The starting design is an antibody Fv modelled against a flagellar protein from Bacillaceae. Its VH loops sit over a short strand of the target and the beginning of a helix, while its VL loops lie farther along that helix. Every structure and outcome here comes from computation, and none has been measured in an experiment.

Target, possibly one domain of the full protein: MGEFVRNCRLCKEPMESSPFMMCPTCLIEGDRVRSFIRKHPLVSVEEISMSTNVDMEKVKNMVKLGLNNKHENKILK

Starting design: VH: QVQLVQSGAEVKKPGASVKVSCKGSGYNFIAYALHWVRQAPGQRLEWIGEIYPGTGKTKYNQKFKGRVTLTVDISASTAYMELSSLRSEDTAVYYCARLSLLKGNRVALDIWGQGTLVTVSS VL: DVVMTQSPLSLPVTPGEPASISCRSSQSLLDSEGNNYLNWYLQKPGQSPQLLIYGASNRASGVPDRFSGSGSGTDFTLKISRVEAEDVGVYYCMQNLYPPWTFGQGTKVEIK

This is the structural model for those sequences.
């Protein structure tokens, strides 16, 4: 088993390697955010944060990095 | 072998505090969040909160906000849960559990400590 | 908070017979990617909870194939195809999508 530790792309916590380089908590939070945005496509970061209980800075980073789409971990700018 | 081993049973009086320890072994302690869950006699399991050992970041069930503090000692591979202003309703078995990534990028609490009985009695 | 409701709360069974436990959530646990954030735990007498099923239908490592989970959204079922004496204990469903994470009341399975 690898003893290699990586950092979560979103929250920077140490973690075991994974396909998206996101820790388990951030995967769950990402799924909440994506589900909310699909239902409410014209929303502010503040509305997303309040409704999903995900820290506003984390929501900003998800959007900035394109991580609001679970199957695409690329920056969309 | 991945294990979470908790400190022993505690008897406390109302108004006191208790600090339960949870030592991880057999895995890289800082790479996994730890969660705390309790179970009062005859009651359902109740989520208390989580802590990330790397940064010490926490999230708490608002039911316990202001009374619970989660901490870690990375050098000892040990997490701690402190509950203050104890009442008889806090009598329960307290568990730590590890959040793990499972097949298909699913996440669950798969490794649990043995539990710590905290009894609050006058 | 997401309320998890189990039925029945007590389930006496004869060894070799099937058992079925229902769990309902007050909110959908299905995300936009098709994942259900519903887990099943067994707490045997005197033991800590052990994970049986995650993601509604995936058996955890080492769990016998007589255990199966099904359902989606708000309605979920755990089935034991042939109950054995070692299966006695309290079964809990649990959601891990919306904090605070919440558990059902438990279903006590007993041999009778």
């Amino acid at each position: 088993m690898g003893e290699f530790v990586r950092n979560c792309r979103l929250c920077k916590e140490p973690m075991e390697s994974s396909p998206f380089m996101m820790c388990p908590t951030c995967l769950i939070e990402g799924d909440r955010v994506r589900s909310f945005i699909r239902k409410h496509p014209l929303v502010s970061v503040e509305e997303i944060s309040m409704s999903t209980n995900v820290d506003m800075e984390k929501v900003k980073n998800m959007v900035k990095l394109g991580l609001n789409n679970k199957h695409e971990n690329k920056i969309l700018k | 072998q991945v294990q979470l081993v908790q400190s022993g049973a505690e008897v406390k009086k109302p108004g006191a505090s208790v600090k339960v320890s949870c030592k991880g072994s057999g895995y890289n302690f800082i790479a996994y969040a730890l969660h705390w869950v309790r179970q009062a006699p005859g009651q359902r399991l109740e989520w208390i909160g989580e802590i990330y050992p790397g940064t010490g970041k926490t999230k708490y069930n608002q039911k316990f906000k202001g009374r619970v503090t989660l901490t870690v000692d990375i050098s000892a591979s040990t997490a701690y849960m402190e509950l203050s202003s104890l009442r008889s309703e806090d009598t329960a078995v307290y568990y730590c559990a590890r959040l793990s990534l499972l097949k298909g990028n699913r996440v669950a609490l798969d490794i649990w400590g043995q539990g710590t009985l905290v009894t609050v009695s006058s | 908070d997401v309320v998890m409701t189990q039925s029945p709360l007590s389930l006496p069974v004869t060894p070799g017979e099937p058992a079925s436990i229902s769990c309902r959530s007050s909110q959908s646990l299905l995300d936009s990617e098709g994942n259900n954030y519903l887990n099943w735990y067994l707490q045997k007498p005197g033991q800590s909870p052990q994970l049986l099923i995650y993601g509604a239908s995936n058996r955890a490592s080492g769990v016998p194939d007589r255990f199966s989970g099904s359902g989606s959204g708000t309605d979920f079922t755990l089935k034991i195809s042939r109950v054995e004496a070692e299966d006695v204990g309290v079964y809990y469903c649990m959601q891990n999508l919306y904090p605070p994470w919440t558990f059902g009341q438990g279903t006590k399975v007993e041999i009778k």

Numbering is sequential along each chain, not by an antibody scheme. Binder residues are marked VH or VL, and unmarked residues belong to the target. VH I30, VH A31 and VH Y32 line the stretch from P14 to E16, VH Y52 hydrogen-bonds to T25, and VH V107 rests on P24 and I28. VL Y37 meets I28 and D31, and VL CDR3 gathers around R32. Each variant is built on the current lead and compared with it, beginning with this design.

I'd call VH L101Q/VL S32G neutral for predicted binding. VH L101, in CDR3, only grazes S18, P24 and L27, whereas the glutamine settles against L27. In VL CDR1, the serine's backbone hydrogen bond to S35 and its packing against R38 give way to a backbone hydrogen bond from glycine to R38. These may be even trades, or the two effects may cancel. Neither mutation is kept.

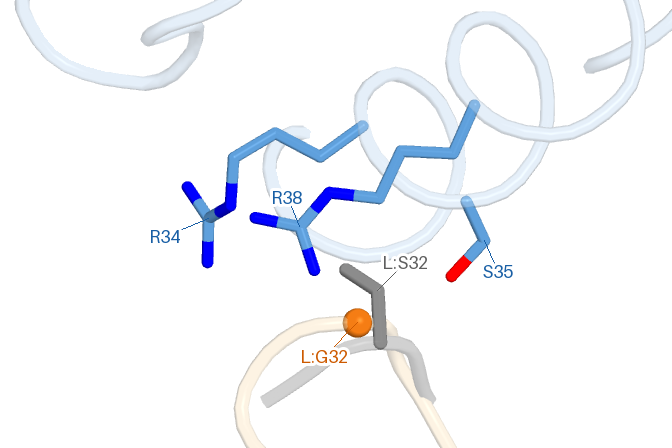
VL S32G beside target R34, S35 and R38, with the old side chain in gray, the new one in orange and target residues in blue. Throughout, dashed lines are the polar contacts of just the one model drawn; the description keeps to bonds found in a majority of the models.

With VH N105V, predicted binding comes out weaker than for the current lead. The CDR3 asparagine lies against F20 in a target loop, and the valine variant cannot be placed reliably. A hydrophobic group might seem to suit a phenylalanine, but valine branches close to the backbone and may disfavor a loop shape that asparagine allows.

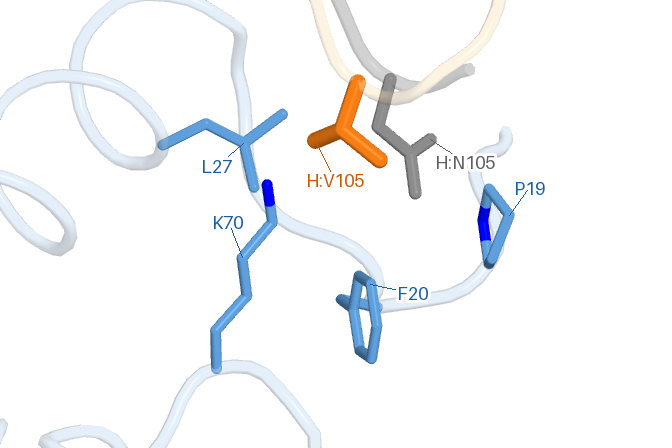
VH N105V overlaid on the earlier design's pose, near target P19, F20, L27 and K70.

Checked in silico, VH A31V looks like a wash. The CDR1 alanine touches M15, and valine extends that contact to V5 and P14. Elsewhere, VL E33 gains a salt bridge with R34. There seems to be room for a larger side chain here, but the added contacts bring no clear benefit, and alanine stays.

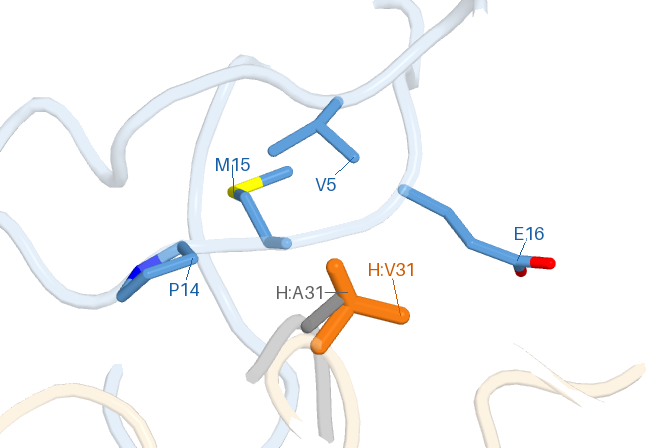
VH A31V with target V5, P14, M15 and E16.

With VH N28L in place, the target is predicted to be engaged worse than by the current lead. This CDR1 asparagine sits at the rim, just brushing E3, V5 and E16, and the leucine variant has no dependable pose. Such light contacts explain little, though a polar residue may be more comfortable than leucine beside the glutamates.

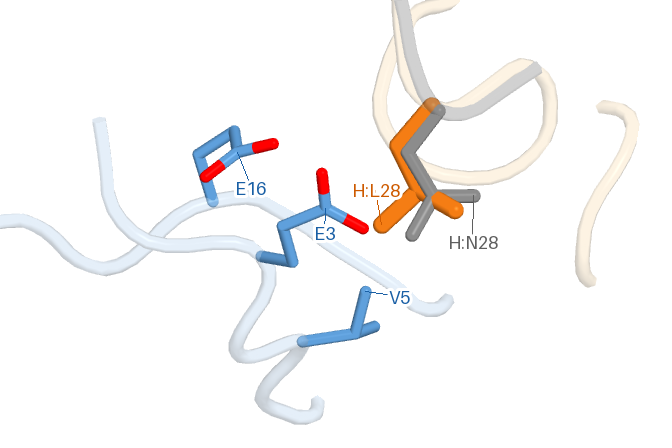
VH N28L superimposed on the earlier design's pose, beside target E3, V5 and E16.

A quick computational pass on VH I30M suggests it is binding-neutral. Isoleucine and methionine both lean on P14 from CDR1, so either hydrophobic shape appears able to cover the proline ring. The current lead keeps its isoleucine.

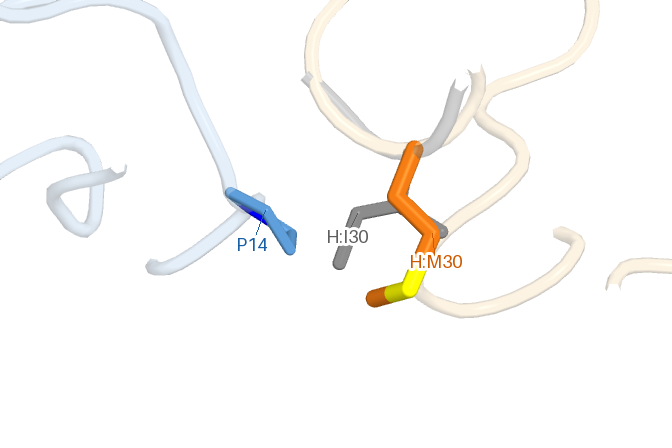
VH I30M next to target P14.

Basically, VL E33W/VL N35D pushes predicted binding downward. In CDR1, VL E33 lies against K70 and VL N35 has no steady partner. The variant's placement is too uncertain to read new contacts from. Tryptophan replaces an acid near basic residues with a bulky ring, and aspartate adds negative charge near the target's D31. Either could be responsible, and both are dropped.

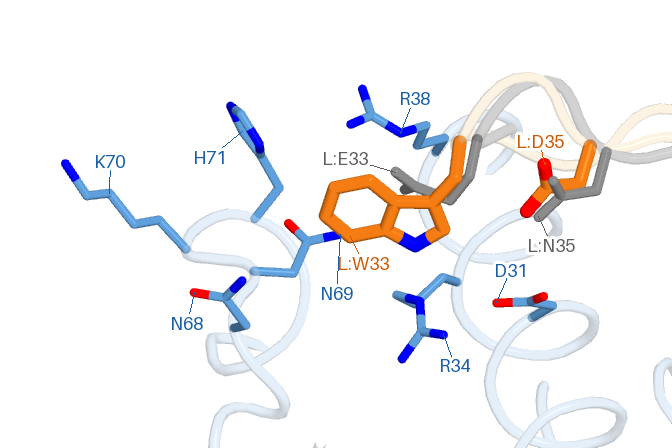
VL E33W/VL N35D among target residues including D31, R34, R38 and K70.

I'd call VH V107L a loser for modelled binding. The CDR3 valine fits against P24 and I28 on the hydrophobic face of the helix, while the leucine variant finds no well-defined pose. Leucine is also hydrophobic but reaches farther and branches differently, which suggests that shape matters at this spot.

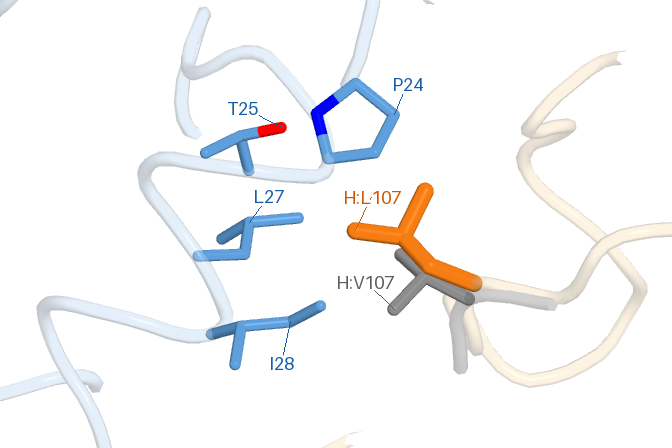
VH V107L laid over the earlier design's pose, with target P24, T25, L27 and I28.

With VH E50N, computed binding comes out weaker than for the current lead. The CDR2 glutamate makes only glancing contact with T25, and no trustworthy pose emerges for the asparagine variant. That contact hardly accounts for the loss, so the glutamate's length or charge may help organize the surrounding loops.

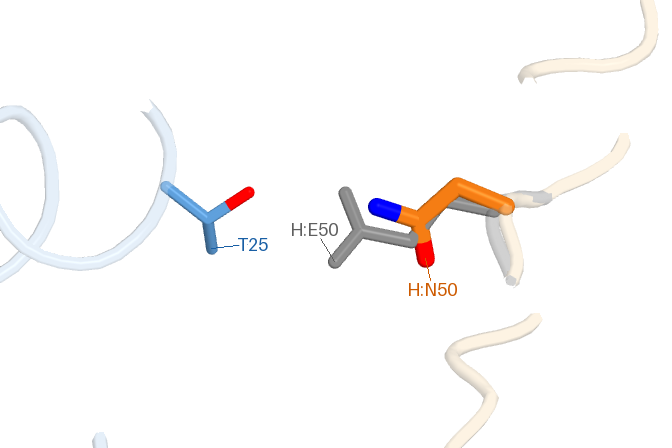
VH E50N overlaid on the earlier design's pose, beside target T25.

Checked in silico, VH T55S/VL L97F looks like a large binder upgrade. In VH CDR2, serine keeps threonine's backbone and side-chain hydrogen bonds to E13, giving up only the packing. In VL CDR3, phenylalanine keeps leucine's packing and backbone hydrogen bond with R32 and also covers D31. The close approach of positive VH K59 to R32 disappears too. The broad ring plausibly fits the helix surface better, but neither mutation is tested alone, so the credit stays with the pair. This variant becomes the current lead.

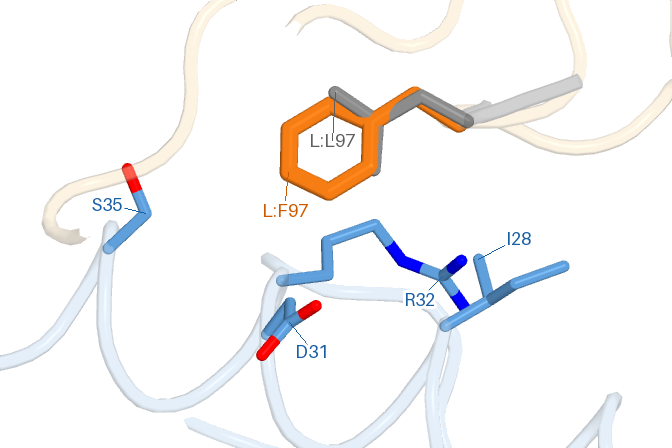
VL L97F with target I28, D31, R32 and S35.

With VL Y37N in place, the modelled target is engaged worse than by the current lead. The CDR1 tyrosine lies across I28 and D31 and hydrogen-bonds to D31. Asparagine, apparently too short to span the gap, makes no lasting contact. A new salt bridge between VL E33 and R34 does not make up the difference.

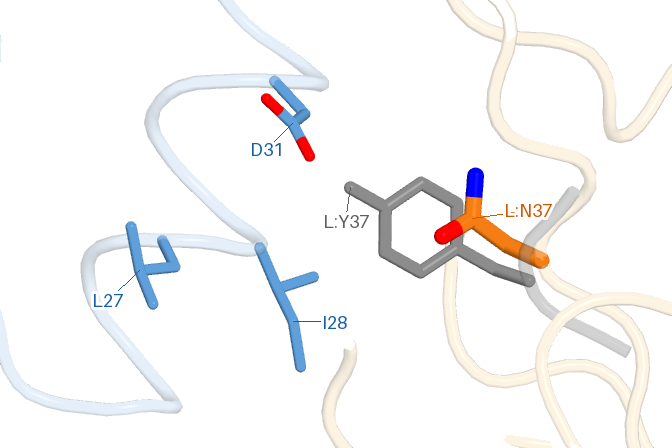
VL Y37N facing target L27, I28 and D31.

On a quick pass, VH A31V/VH V107N seems to hurt predicted binding. VH A31 touches M15 and E16 in the current lead, and its replacement touches V5, P14 and M15. VH V107 covers P24, L27 and I28, whereas asparagine loses L27 and adds a hydrogen bond to the P24 backbone. VH K59 also moves back near R32. Since VH A31V is neutral on the starting design, the likelier cost is a polar amide on a hydrophobic patch. Neither mutation is carried forward.

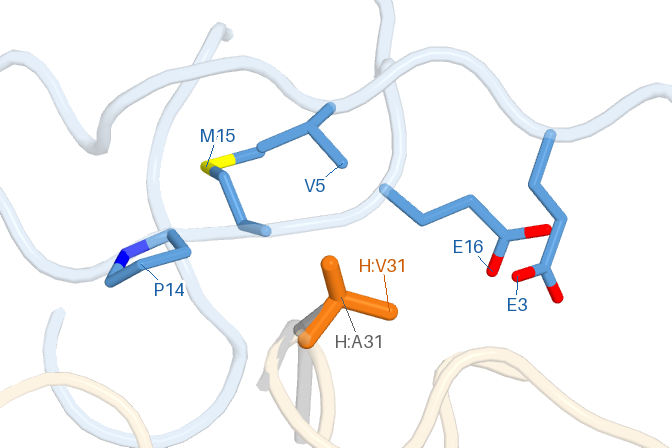
VH A31V among target E3, V5, P14, M15 and E16.

Basically, VL F97Y moves computed binding downward. Tyrosine preserves the ring's contacts with D31 and R32 and the backbone hydrogen bond to R32. It also hydrogen-bonds to S35, as VL S32 now does. The contacts do not explain the loss, though a new hydrogen bond need not repay the cost of taking a hydroxyl out of water.

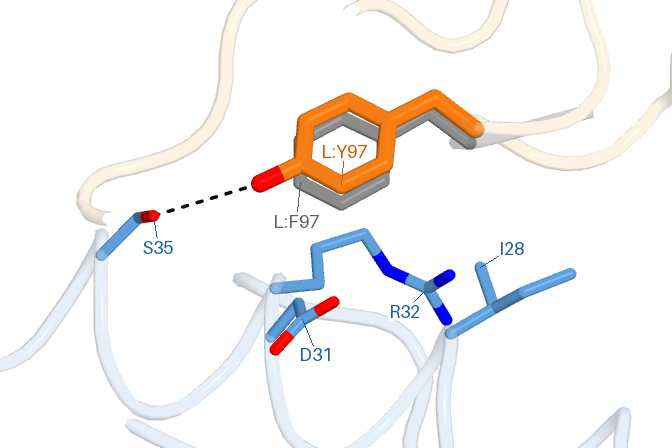
VL F97Y beside target I28, D31, R32 and S35.

I'd call VL P99E a predicted winner for binding the target. The CDR3 proline simply rests against R32. Glutamate keeps that packing, forms a salt bridge with R32 and hydrogen-bonds to N53. Elsewhere, VH E50 settles onto T25 and VL E33 forms a salt bridge with K70. These gains appear to outweigh the like charges brought together, with the new glutamate near E29 and VH K59 near R32. The mutation joins the current lead.

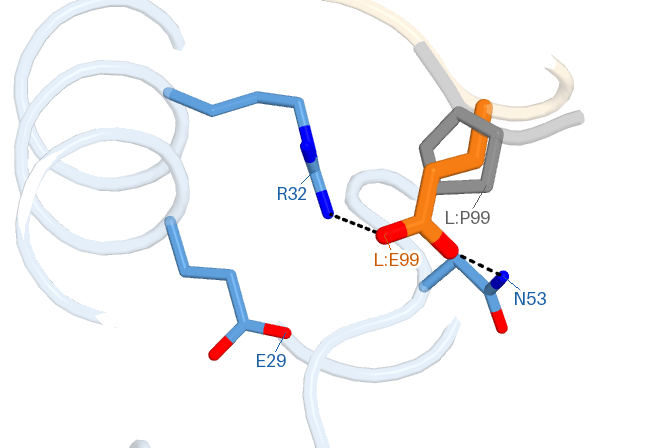
VL P99E with target E29, R32 and N53.

With VH Y32R/VL Y37N, predicted binding comes out far weaker than for the current lead. In VH CDR1, arginine replaces tyrosine's packing against E16 with a salt bridge. The VL asparagine again loses the hold on I28 and D31, and VL E33 leaves K70 for R34, coming close to the negative D31. VL Y37N is harmful alone on an earlier lead and probably contributes here, but the arginine's own effect cannot be separated.

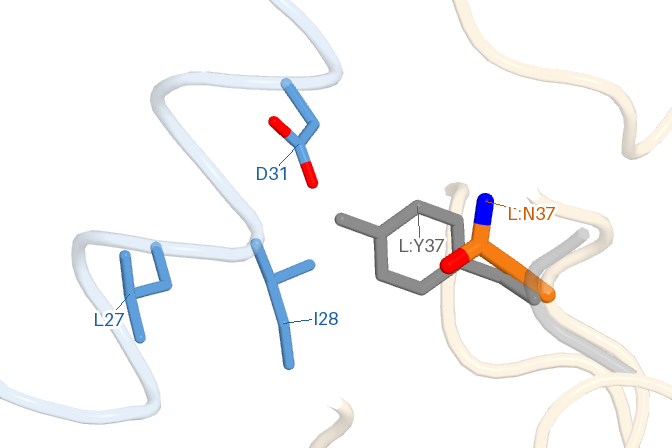
VL Y37N near target L27, I28 and D31.

Checked in silico, VL D31S looks like a binder upgrade. VL D31, in CDR1, presses against the target's own D31, putting negative charges side by side. Serine keeps the contact and offers a hydrogen bond in place of the repulsion, which is the likely source of the gain. Neighboring VL S32 adds a hydrogen bond to S35 and packing against S35 and R38, while VL E33 lets go of K70. This variant becomes the current lead.

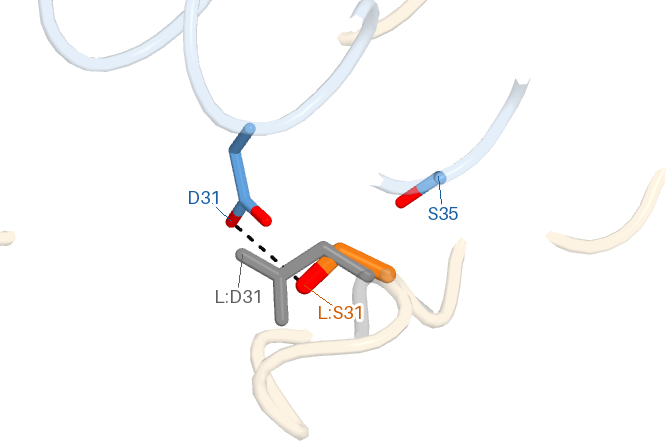
VL D31S beside target D31 and S35.

With VH V107F in place, the target is expected to be engaged far worse than by the current lead. Phenylalanine touches P24, L27 and I28 just as valine does, but VH Y52 loses its contact with C11 and VH L99 loses its contact with T25. The larger ring may prop the surfaces apart, consistent with the poor result for leucine at this position.

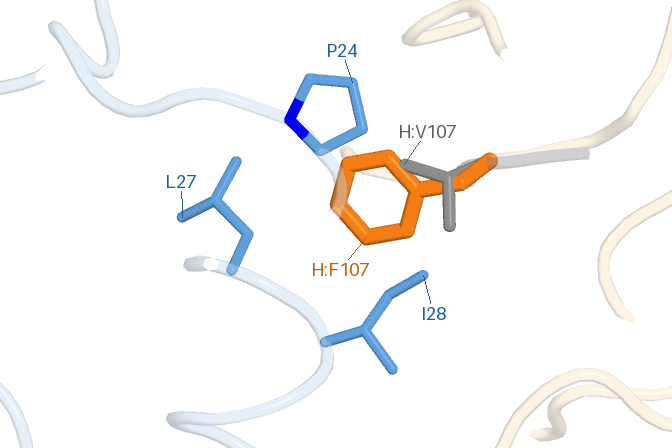
VH V107F against target P24, L27 and I28.

A quick computational pass on VL F97Y, now on the updated lead, suggests it is binding-neutral. Tyrosine again retains the contacts with D31 and R32 and adds a hydrogen bond to S35, while VL E99 loses its packing against R32. The hydroxyl's effect seems to depend on the surrounding residues, but it helps in neither background, so phenylalanine stays.

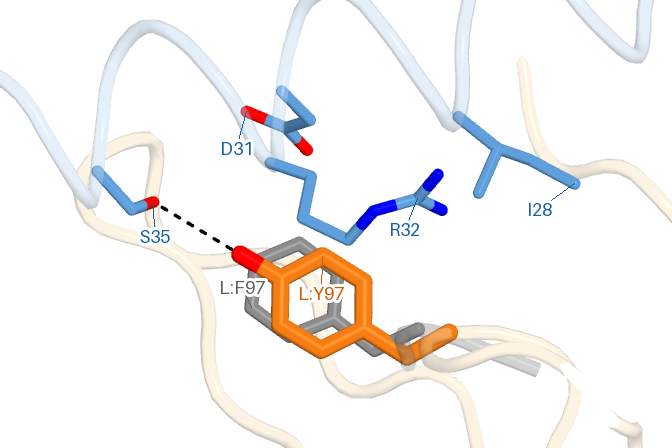
VL F97Y with target I28, D31, R32 and S35.

The best design overall is VH T55S/VL D31S/VL L97F/VL P99E. It has a confidently modelled interface and is predicted to bind far better than the starting design.

Final design: VH: QVQLVQSGAEVKKPGASVKVSCKGSGYNFIAYALHWVRQAPGQRLEWIGEIYPGSGKTKYNQKFKGRVTLTVDISASTAYMELSSLRSEDTAVYYCARLSLLKGNRVALDIWGQGTLVTVSS VL: DVVMTQSPLSLPVTPGEPASISCRSSQSLLSSEGNNYLNWYLQKPGQSPQLLIYGASNRASGVPDRFSGSGSGTDFTLKISRVEAEDVGVYYCMQNFYEPWTFGQGTKVEIK

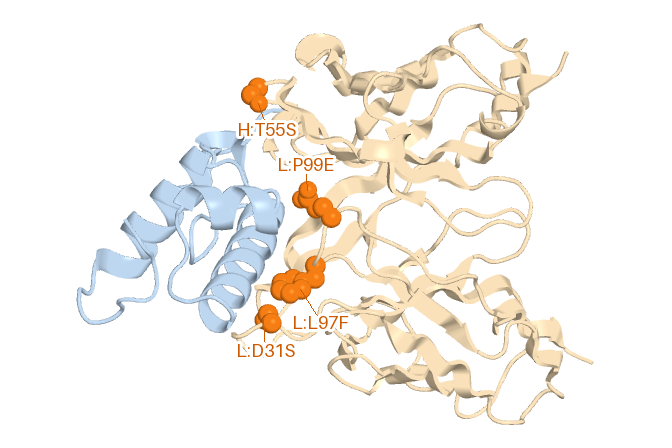
The whole final complex, with the target in pale blue, the binder in pale orange and side chains that differ from the start as orange spheres.

The predictions favor a binder that fits closely along the target's helix and follows its chemistry. The hydrophobic patch of P24, L27 and I28 is best served by a compact nonpolar side chain at VH 107, where valine outranks leucine, phenylalanine and probably asparagine. Around the target's D31, the preference is for neutral hydrogen-bond donors, with a long-reaching tyrosine at VL 37 and a small serine at VL 31. R32 is well matched by glutamate at VL 99 and phenylalanine at VL 97, the latter favored together with serine at VH 55, which hydrogen-bonds to E13.

Beyond those positions, the models favor keeping VH E50 beside T25, VH N105 against F20 and VH N28 at the rim, while VH 30 and VH 31 tolerate modest hydrophobic changes. They argue against extra bulk at VH 107, a short side chain at VL 37 and an acid at VL 31 facing the target's D31. An added hydrogen bond or salt bridge is not enough to expect tighter binding, especially when existing packing is lost along the way.